Target, an AlpA family phage regulatory protein from Chromatiaceae: MHTPATPRRYLRERALAEHLSVHRSTLRRWVARGLMPAPIRLGLRTVVWDAEEIEHWQAARAAAPRGQPE

Starting antibody Fv: VH: QVQLQESGPGLVKPSETLSLTCTVSGGSLSGAFQHWGWIRQPPGKGLEWIGSIFHSTLPIYNPSLKSRVTISVDTSKNQFSLKMNSMTAADTAVYYCARAEYFPYDEYTDEDSNEIDYWGQGTLVTVSS VL: QSALTQPPSVSGAPGQRVAISCTGSSANIEDIDVVHWYQQLPRTAPKLLIYGNSNRPSGVPDRFSGSQSGTSASLVITGLQPEDEADYFCQSEDESLDALVFGTGTKVTVL

Predicted starting complex, target first:
Amino acid sequence: MHTPATPRRYLRERALAEHLSVHRSTLRRWVARGLMPAPIRLGLRTVVWDAEEIEHWQAARAAAPRGQPE
Amino acid sequence: QVQLQESGPGLVKPSETLSLTCTVSGGSLSGAFQHWGWIRQPPGKGLEWIGSIFHSTLPIYNPSLKSRVTISVDTSKNQFSLKMNSMTAADTAVYYCARAEYFPYDEYTDEDSNEIDYWGQGTLVTVSS
Amino acid sequence: QSALTQPPSVSGAPGQRVAISCTGSSANIEDIDVVHWYQQLPRTAPKLLIYGNSNRPSGVPDRFSGSQSGTSASLVITGLQPEDEADYFCQSEDESLDALVFGTGTKVTVL
């Protein structure tokens, strides 16, 4: 009996911006400042984020005391 | 504003390795959304993409040249480099370094369009004994 | 290496219209659906002229326009000026090669 492999989940820039409720320019600014996980390039045209990395990052920030910046 | 400047030897002997460096000013080489590449132009002829490096760590090369090309980055000097092995007379060309920025050119796409928005001045490399 | 096909030269008098074709295939123009154009003045580096089929960067006059349909793209220069005398290159990607590809180049001569 073979169990199918769980596919790795990726988010493209537009989907990630919607997921976080921010403008795409905010994502780029956060990445540039090291405030969120960096994107992964899959080829000449395709830039993605690892969904599990984003989830871990969100969880860590949600657990932080309120009033702490980025 | 970003400026790119190629440096390296103008003359290379057949079978030897070309080594060129591009010095970047007015911008950071380590940016997550910029990528940096090499393009060459034989005298009187068209342009050929050699390869680009993404995120300072991921090179992608023209398949026709891949076996003899290496692109690398030195972030401490804000420089990236081209090495090309086994040079022949057919490799005589002006070599340009170049920059592209990740740009989904409208709000409905996530695809990088790979337009080249900054070019160096170019440096002529002649392969001759 | 695969190249996109352009006419080697076109010419026109000042004020006239010239058009430059860039012809490829399904793998490099039609399915990619994004073509860029570069102007290379004599003895200089290329400069981005049109990106994303039809968009002009700041500083590029509106007499330059681009379009793409099927396996071809076109650059049109209206109101041709002496300073437009240059080589023009299209650029796309090739899905099957996973590579950037350029056109063969077109010399525009202003008569």
């Amino acid at each position: 009996m073979h169990t199918p492999a769980t596919p790795r989940r990726y988010l493209r820039e537009r989907a990630l911006a919607e997921h976080l409720s921010v403008h795409r320019s905010t994502l780029r600014r956060w990445v540039a400042r090291g405030l969120m996980p960096a994107p992964i390039r899959l080829g000449l045209r395709t830039v993605v984020w690892d969904a599990e990395e984003i989830e871990h990052w969100q969880a860590a920030r949600a657990a932080a005391p309120r009033g702490q910046p980025e | 504003q970003v400026q790119l400047q190629e440096s390296g030897p103008g003359l290379v002997k057949p079978s030897e390795t070309l080594s060129l460096t591009c010095t970047v000013s007015g911008g950071s080489l380590s940016g997550a959304f910029q990528h940096w590449g090499w393009i060459r132009q034989p005298p009187g002829k068209g342009l050929e993409w050699i390869g680009s490096i993404f995120h300072s760590t991921l090179p992608i090369y023209n398949p026709s040249l891949k076996s003899r090309v290496t692109i690398s980055v030195d972030t401490s000097k804000n420089q990236f480099s081209l090495k090309m092995n086994s040079m022949t007379a057919a490799d005589t060309a002006v070599y340009y370094c170049a920059r592209a920025e990740y740009f989904p050119y409208d709000e409905y796409t996530d695809e990088d369009s790979n337009e080249i928005d900054y070019w160096g001045q170019g440096t002529l490399v002649t392969v001759s004994s | 290496q695969s190249a996109l096909t352009q006419p080697p030269s076109v010419s026109g008098a000042p004020g006239q219209r010239v058009a430059i074709s860039c012809t490829g295939s399904s793998a490099n123009i039609e399915d990619i659906d994004v073509v860029h154009w570069y102007q290379q003045l004599p003895r200089t580096a290329p400069k981005l002229l049109i990106y994303g089929n039809s968009n002009r960067p700041s500083g590029v006059p509106d007499r330059f326009s681009g379009s793409q349909s099927g396996t071809s793209a076109s650059l049109v220069i209206t109101g041709l000026q002496p300073e437009d005398e240059a080589d023009y290159f299209c650029q796309s990607e090739d899905e099957s090669l996973d590579a950037l590809v350029f056109g063969t180049g077109t010399k525009v001569t202003v008569l």

The site is rich in arginine. It spans helices bearing Glu13, Arg14, Arg24 and Arg28, and a stretch of strand and loop from Pro39 to Trp49. Target residues carry no prefix, while H: and L: mark the antibody's heavy and light chains, each numbered sequentially. All structures and binding effects here are computed, not measured, and may be mistaken.

Each mutant is compared with the parent sequence, the best design up to that point. The first parent has no reliably modelled pose on the target.

## Mutant 1

What is the predicted binding outcome of H:aspartate 106 to asparagine, L:aspartate 98 to threonine and L:leucine 100 to aspartate?

Result: A reduction. Neither design settles into a dependable pose, so contacts cannot explain the difference. The parent sequence stays.

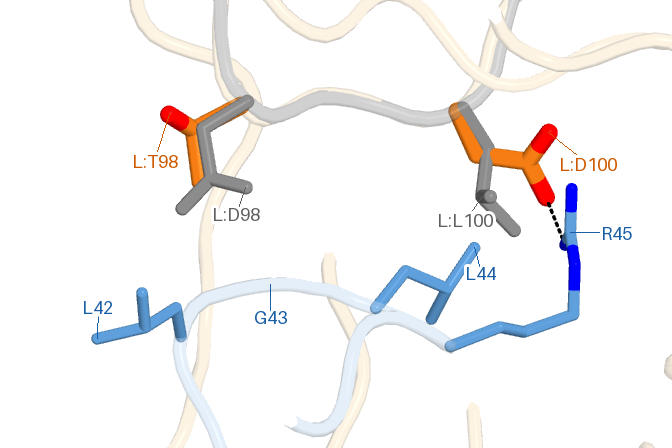
Positions L:98 and L:100 change to threonine and aspartate near Leu42 through Arg45, with the old binder overlaid on the new pose (old side chains gray, new orange, target blue). Throughout, dashed lines are the polar contacts of just the one model drawn; the text goes by what most predictions agree on, which may be fewer bonds.

## Mutant 2

Does the L:isoleucine 32 to proline mutant hold the target more tightly in the model?

Result: Seemingly yes, and it becomes the parent sequence. A defined pose emerges, although L:Pro32 makes no lasting target contact. Proline restricts the backbone, so it may act indirectly by shaping CDR-L1.

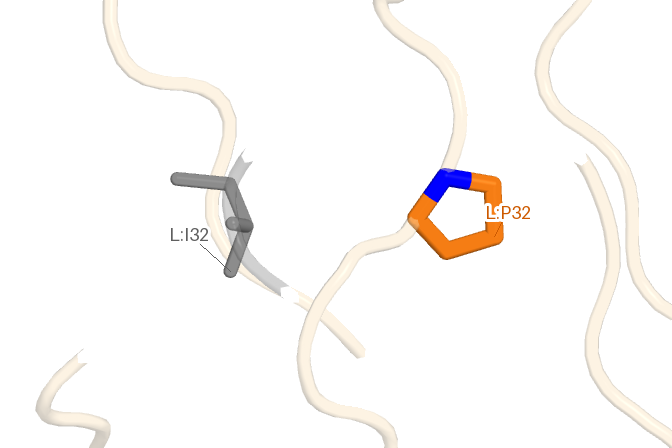
L:Ile32 becomes proline, with no target residue close enough to draw.

## Mutant 3

Do H:phenylalanine 33 to aspartate, H:tyrosine 105 to aspartate and H:asparagine 114 to tyrosine help or hurt predicted binding?

Result: They hurt greatly, and the pose becomes uncertain. In the parent, H:Phe33 rests against Arg28, Val31, Pro39 and Trp49, H:Tyr105 lies along Arg12 and Arg14, and H:Asn114 hydrogen-bonds to the Leu44 backbone. Aspartate probably replaces such ring packing poorly, even near arginines, but no single substitution can be blamed.

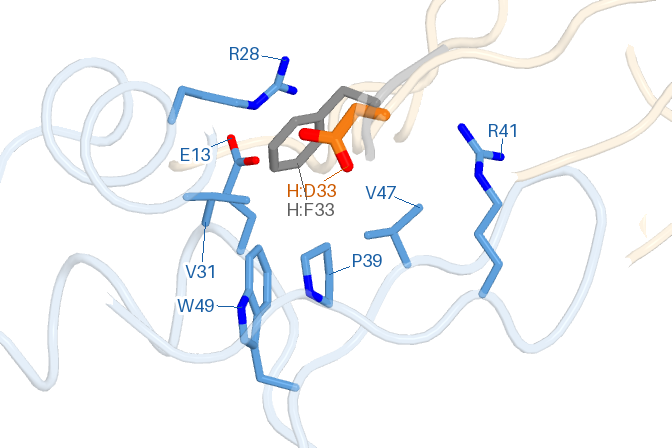
H:Phe33 becomes aspartate, overlaid on the parent's pose near Arg28, Val31, Pro39 and Trp49.

## Mutant 4

Is complex formation predicted to be favoured or disfavoured by H:tyrosine 102 to leucine, H:proline 104 to serine and H:tyrosine 108 to serine?

Result: Favoured, and all three CDR-H3 substitutions carry forward. H:Leu102 no longer packs against Arg28 but keeps its backbone hydrogen bond there and its contact with Val47. H:Ser104 trades proline's packing on Glu13 and Arg24 for a hydrogen bond to Arg24. The H:Ser108 backbone bonds to Arg14, where tyrosine had no stable contact.

Elsewhere, the H:Ala32 and H:Asp106 backbones bond to Arg41 and Arg24, respectively, while H:Tyr105 loses its packing and H:Glu101 its salt bridge to Arg28. Together, the smaller residues may let the loop offer more oxygens to the arginines.

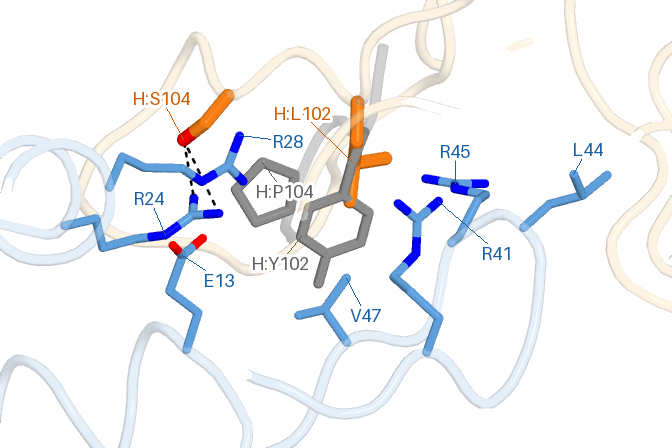
H:Tyr102 becomes leucine and H:Pro104 serine, near Glu13, Arg24, Arg28 and Val47.

## Mutant 5

What happens to predicted binding with H:isoleucine 60 to valine, L:aspartate 98 to serine and L:leucine 100 to phenylalanine?

Result: It falls, so the parent stays. L:Asp98 lies against Gly43 and Leu44 and hydrogen-bonds to the Leu44 backbone, whereas serine only grazes Leu44. Contact at H:60 shifts from Gly43 to Leu44, and L:Phe100 still meets Leu44. The lost bond is a plausible cause, though it is not isolated.

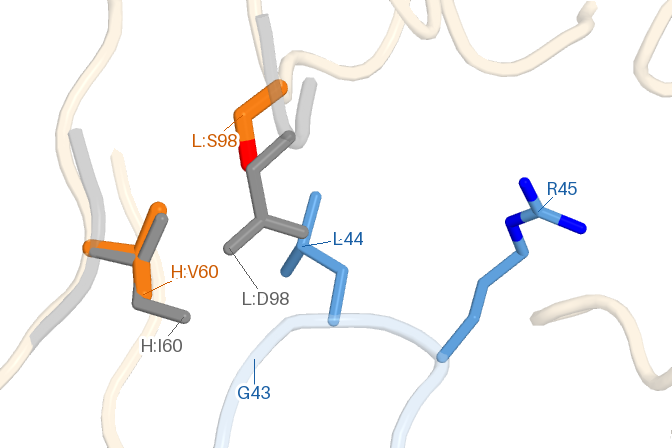
L:Asp98 becomes serine and H:Ile60 valine, beside Gly43, Leu44 and Arg45.

## Mutant 6

Is the H:phenylalanine 33 to proline mutant expected to grip more tightly?

Result: Seemingly not; its modelled grip loosens sharply and no reliable pose remains. The parent's ring sits among Arg28, Val31, Val47 and Trp49. Proline probably cannot fill this largely hydrophobic patch and may also distort CDR-H1.

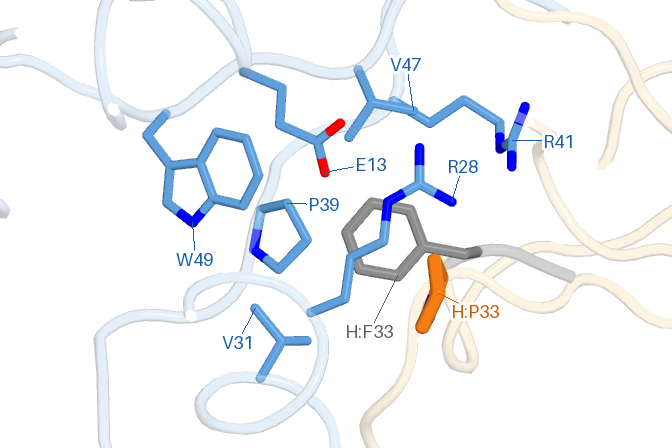
H:Phe33 becomes proline near Arg28, Val31, Val47 and Trp49.

## Mutant 7

In the model, do H:aspartate 106 to glutamate, H:aspartate 110 to tyrosine and L:aspartate 98 to tyrosine help or hurt?

Result: They hurt badly, leaving the pose unresolved. In the parent, H:Asp106 bonds through its backbone to Arg24, H:Asp110 lies against Arg12 and bonds to the Arg14 backbone, and L:Asp98 holds Leu44. Exchanging two small acids for bulky rings may suit this basic surface poorly, even though H:Asp110 sits near the like-charged Glu13.

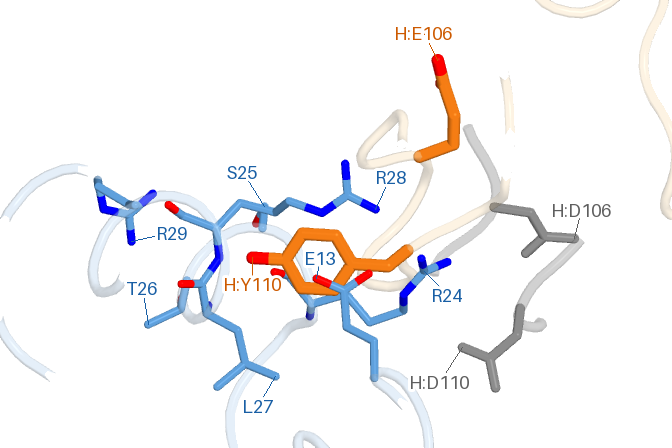
H:Asp110 becomes tyrosine and H:Asp106 glutamate, overlaid on the parent's pose near Glu13 and Arg24 through Arg29.

## Mutant 8

Does H:aspartate 112 to proline favour or disfavour the modelled complex?

Result: It disfavours it, and the parent stays. Proline keeps the backbone hydrogen bond to Arg45 but gives up salt bridges to both Arg24 and Arg28. Relief from repulsion by Glu13 and a restored bridge from H:Glu101 to Arg28 apparently do not make up the loss.

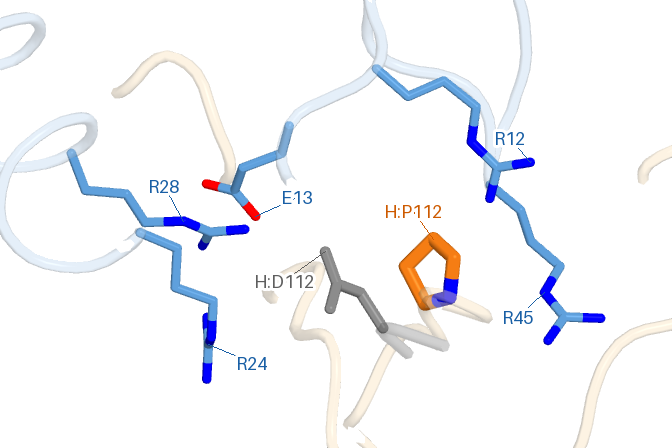
H:Asp112 becomes proline near Glu13, Arg24, Arg28 and Arg45.

## Mutant 9

What is the computed effect on binding of L:leucine 100 to histidine?

Result: A reduction. Both side chains touch Leu44, so the contacts explain little. Leucine may simply match that aliphatic partner better than a polar ring does, which fits the weaker predictions for the mutants carrying aspartate or phenylalanine here.

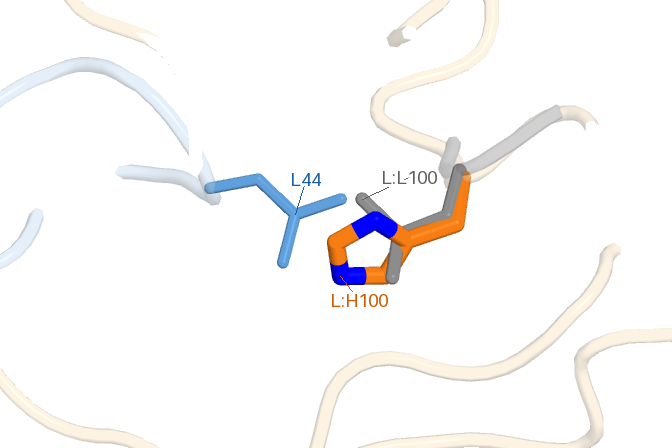
L:Leu100 becomes histidine beside Leu44.

## Mutant 10

Is a tighter hold predicted with H:leucine 58 to tryptophan, H:aspartate 106 to glutamate and L:aspartate 98 to asparagine?

Result: Seemingly not; the predicted hold is far looser. H:Trp58 spreads across Arg41, Leu42 and Gly43, where leucine only brushes Arg41. However, H:Glu106 loses the backbone bond to Arg24, H:Glu107 stops packing there, and L:Asn98 keeps the Leu44 bond without the surrounding packing. Added surface does not rescue this combination.

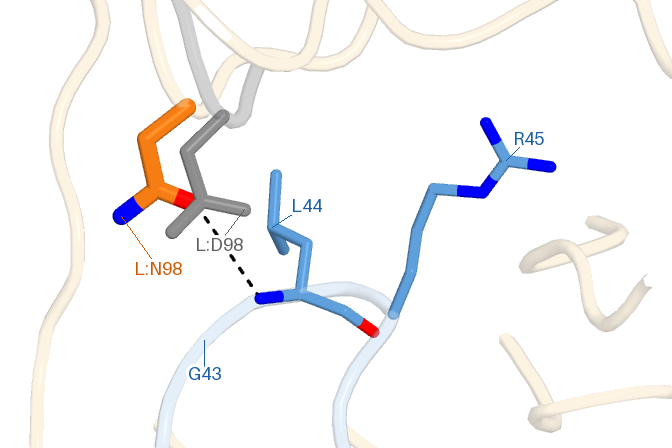
L:Asp98 becomes asparagine near Gly43, Leu44 and Arg45.

## Mutant 11

Do H:alanine 32 to threonine, H:isoleucine 60 to serine and H:asparagine 114 to arginine help or hurt expected binding?

Result: They hurt severely, and no trustworthy pose is left. In the parent, H:Ala32 touches Pro39 and bonds through its backbone to Arg41, H:Ile60 meets Gly43, and H:Asn114 bonds to Leu44. Threonine could crowd, serine removes hydrophobic surface, and arginine brings positive charge to a basic site; their shares cannot be separated.

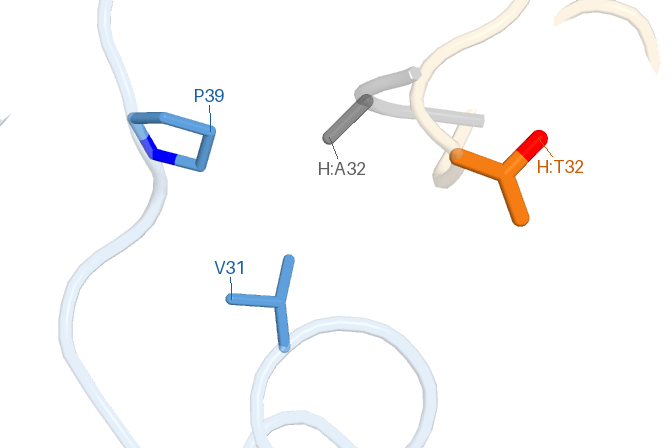
H:Ala32 becomes threonine, overlaid on the parent's pose near Val31 and Pro39.

## Mutant 12

Is predicted complex formation favoured or disfavoured by H:leucine 102 to phenylalanine?

Result: Strongly disfavoured. The ring keeps leucine's contacts and adds Arg45, and H:Asp110 gains a salt bridge to Arg14. Yet H:Ala32 loses its bond to Arg41, H:His35 leaves Leu44, and H:Glu107 leaves His23. A ring here may push the rest of the interface out of place, consistent with the earlier gain when tyrosine was among the residues replaced.

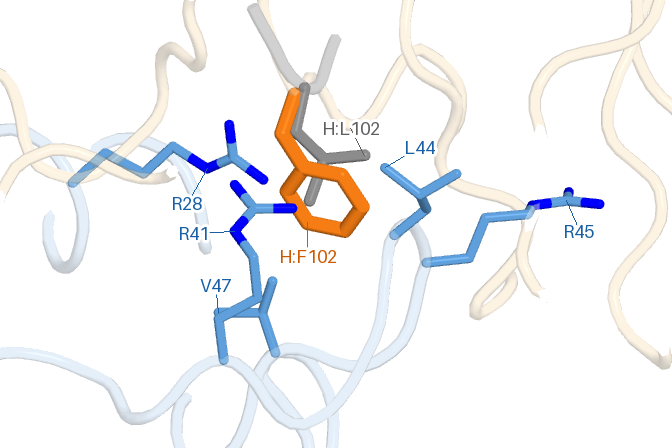
H:Leu102 becomes phenylalanine near Arg28, Arg45 and Val47.

## Mutant 13

How does predicted binding respond to H:alanine 32 to glycine, H:phenylalanine 33 to tryptophan and H:serine 113 to glycine?

Result: With a large reduction and no dependable pose. H:Ser113 only skims Arg45 in the parent, but the other two positions hold CDR-H1 against Pro39, Arg41 and the patch around Val31. Tryptophan may be too large, or the glycines may loosen their loops.

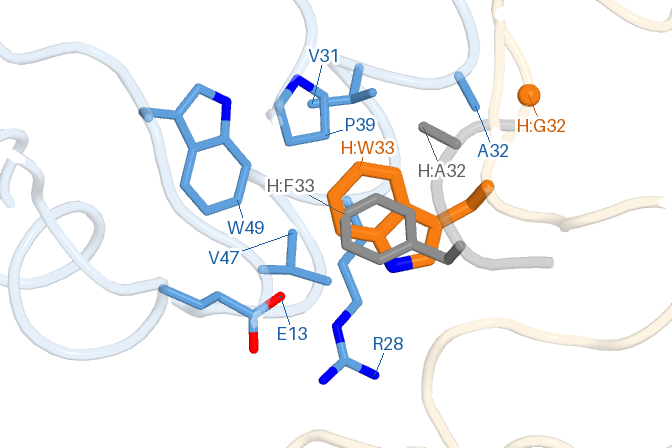
H:Phe33 becomes tryptophan and H:Ala32 glycine, near Arg28, Val31, Pro39 and Trp49.

## Mutant 14

Does the H:phenylalanine 33 to tyrosine mutant grip more tightly in the model?

Result: Seemingly yes, and it becomes the parent sequence. The ring stays against Arg28, Val31 and Val47 and now also meets and hydrogen-bonds to Glu13, while contact with Trp49 lapses, as does that of H:Leu102 with Val47. Tyrosine probably suits the spot by keeping a six-membered ring and adding a hydroxyl within reach of an acid.

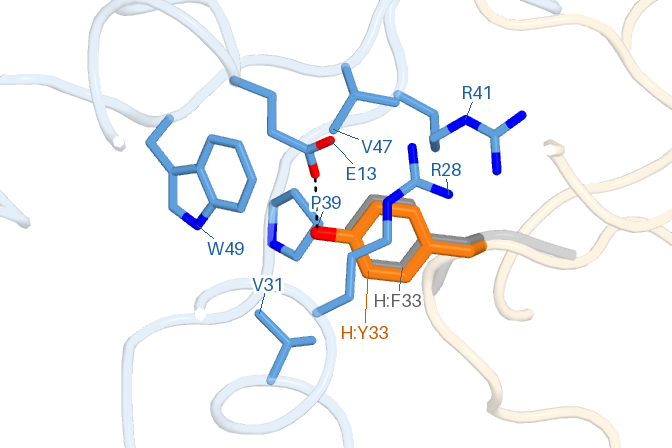
H:Phe33 becomes tyrosine near Glu13, Arg28, Val31 and Val47.

## Mutant 15

Do H:threonine 57 to glycine and L:glutamate 95 to aspartate help or hurt predicted binding?

Result: They help, and both are kept. The shorter L:Asp95 retains the salt bridge to Arg45 and also packs against it. Neither residue at H:57 touches the target consistently, but glycine may let CDR-H2 adjust, since H:His55 now bonds to the Pro39 backbone. Contacts of H:Tyr33 with Val47 and H:Ile60 with Gly43 drop away. Either substitution could account for the gain.

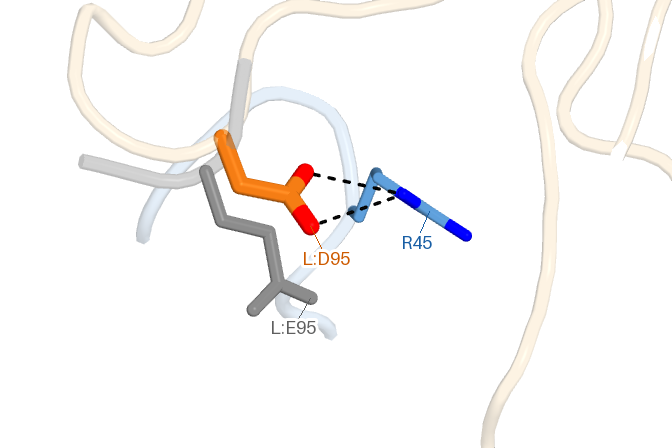
L:Glu95 becomes aspartate beside Arg45.

## What the target asks of a binder

The best design overall: VH: QVQLQESGPGLVKPSETLSLTCTVSGGSLSGAYQHWGWIRQPPGKGLEWIGSIFHSGLPIYNPSLKSRVTISVDTSKNQFSLKMNSMTAADTAVYYCARAELFSYDESTDEDSNEIDYWGQGTLVTVSS VL: QSALTQPPSVSGAPGQRVAISCTGSSANIEDPDVVHWYQQLPRTAPKLLIYGNSNRPSGVPDRFSGSQSGTSASLVITGLQPEDEADYFCQSEDDSLDALVFGTGTKVTVL

It combines the substitutions of mutants 2, 4, 14 and 15, has a confidently modelled interface, and is predicted to bind far better than the start.

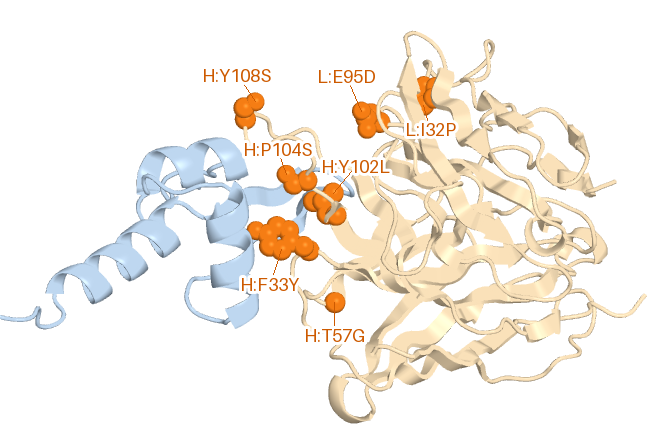
The final complex shows the target in pale blue, the binder in pale orange and side chains changed from the start as orange spheres.

The predictions favour tyrosine at H:33, packing on Arg28, Val31, Pro39 and Trp49 while bonding to Glu13. They favour acids and small polar groups facing the arginines: H:Asp112 bridges Arg24 and Arg28, H:Asp110 and H:Ser104 engage Arg24, and L:Asp95 pairs with Arg45. Leu44 is enclosed by H:His35, H:Trp49, H:Phe54, H:Ile60 and L:Leu100, with its backbone held by H:Asn114 and L:Asp98. Away from direct contact, proline is preferred to isoleucine at L:32.

The clearest changes to avoid are proline at H:33 or H:112, phenylalanine for leucine at H:102, and histidine at L:100. Replacing H:Ala32, H:Asp106, H:Asn114 or L:Asp98 also fares poorly, though only in combinations. Bulk that adds a local contact can still lower predicted binding when neighbouring contacts are lost.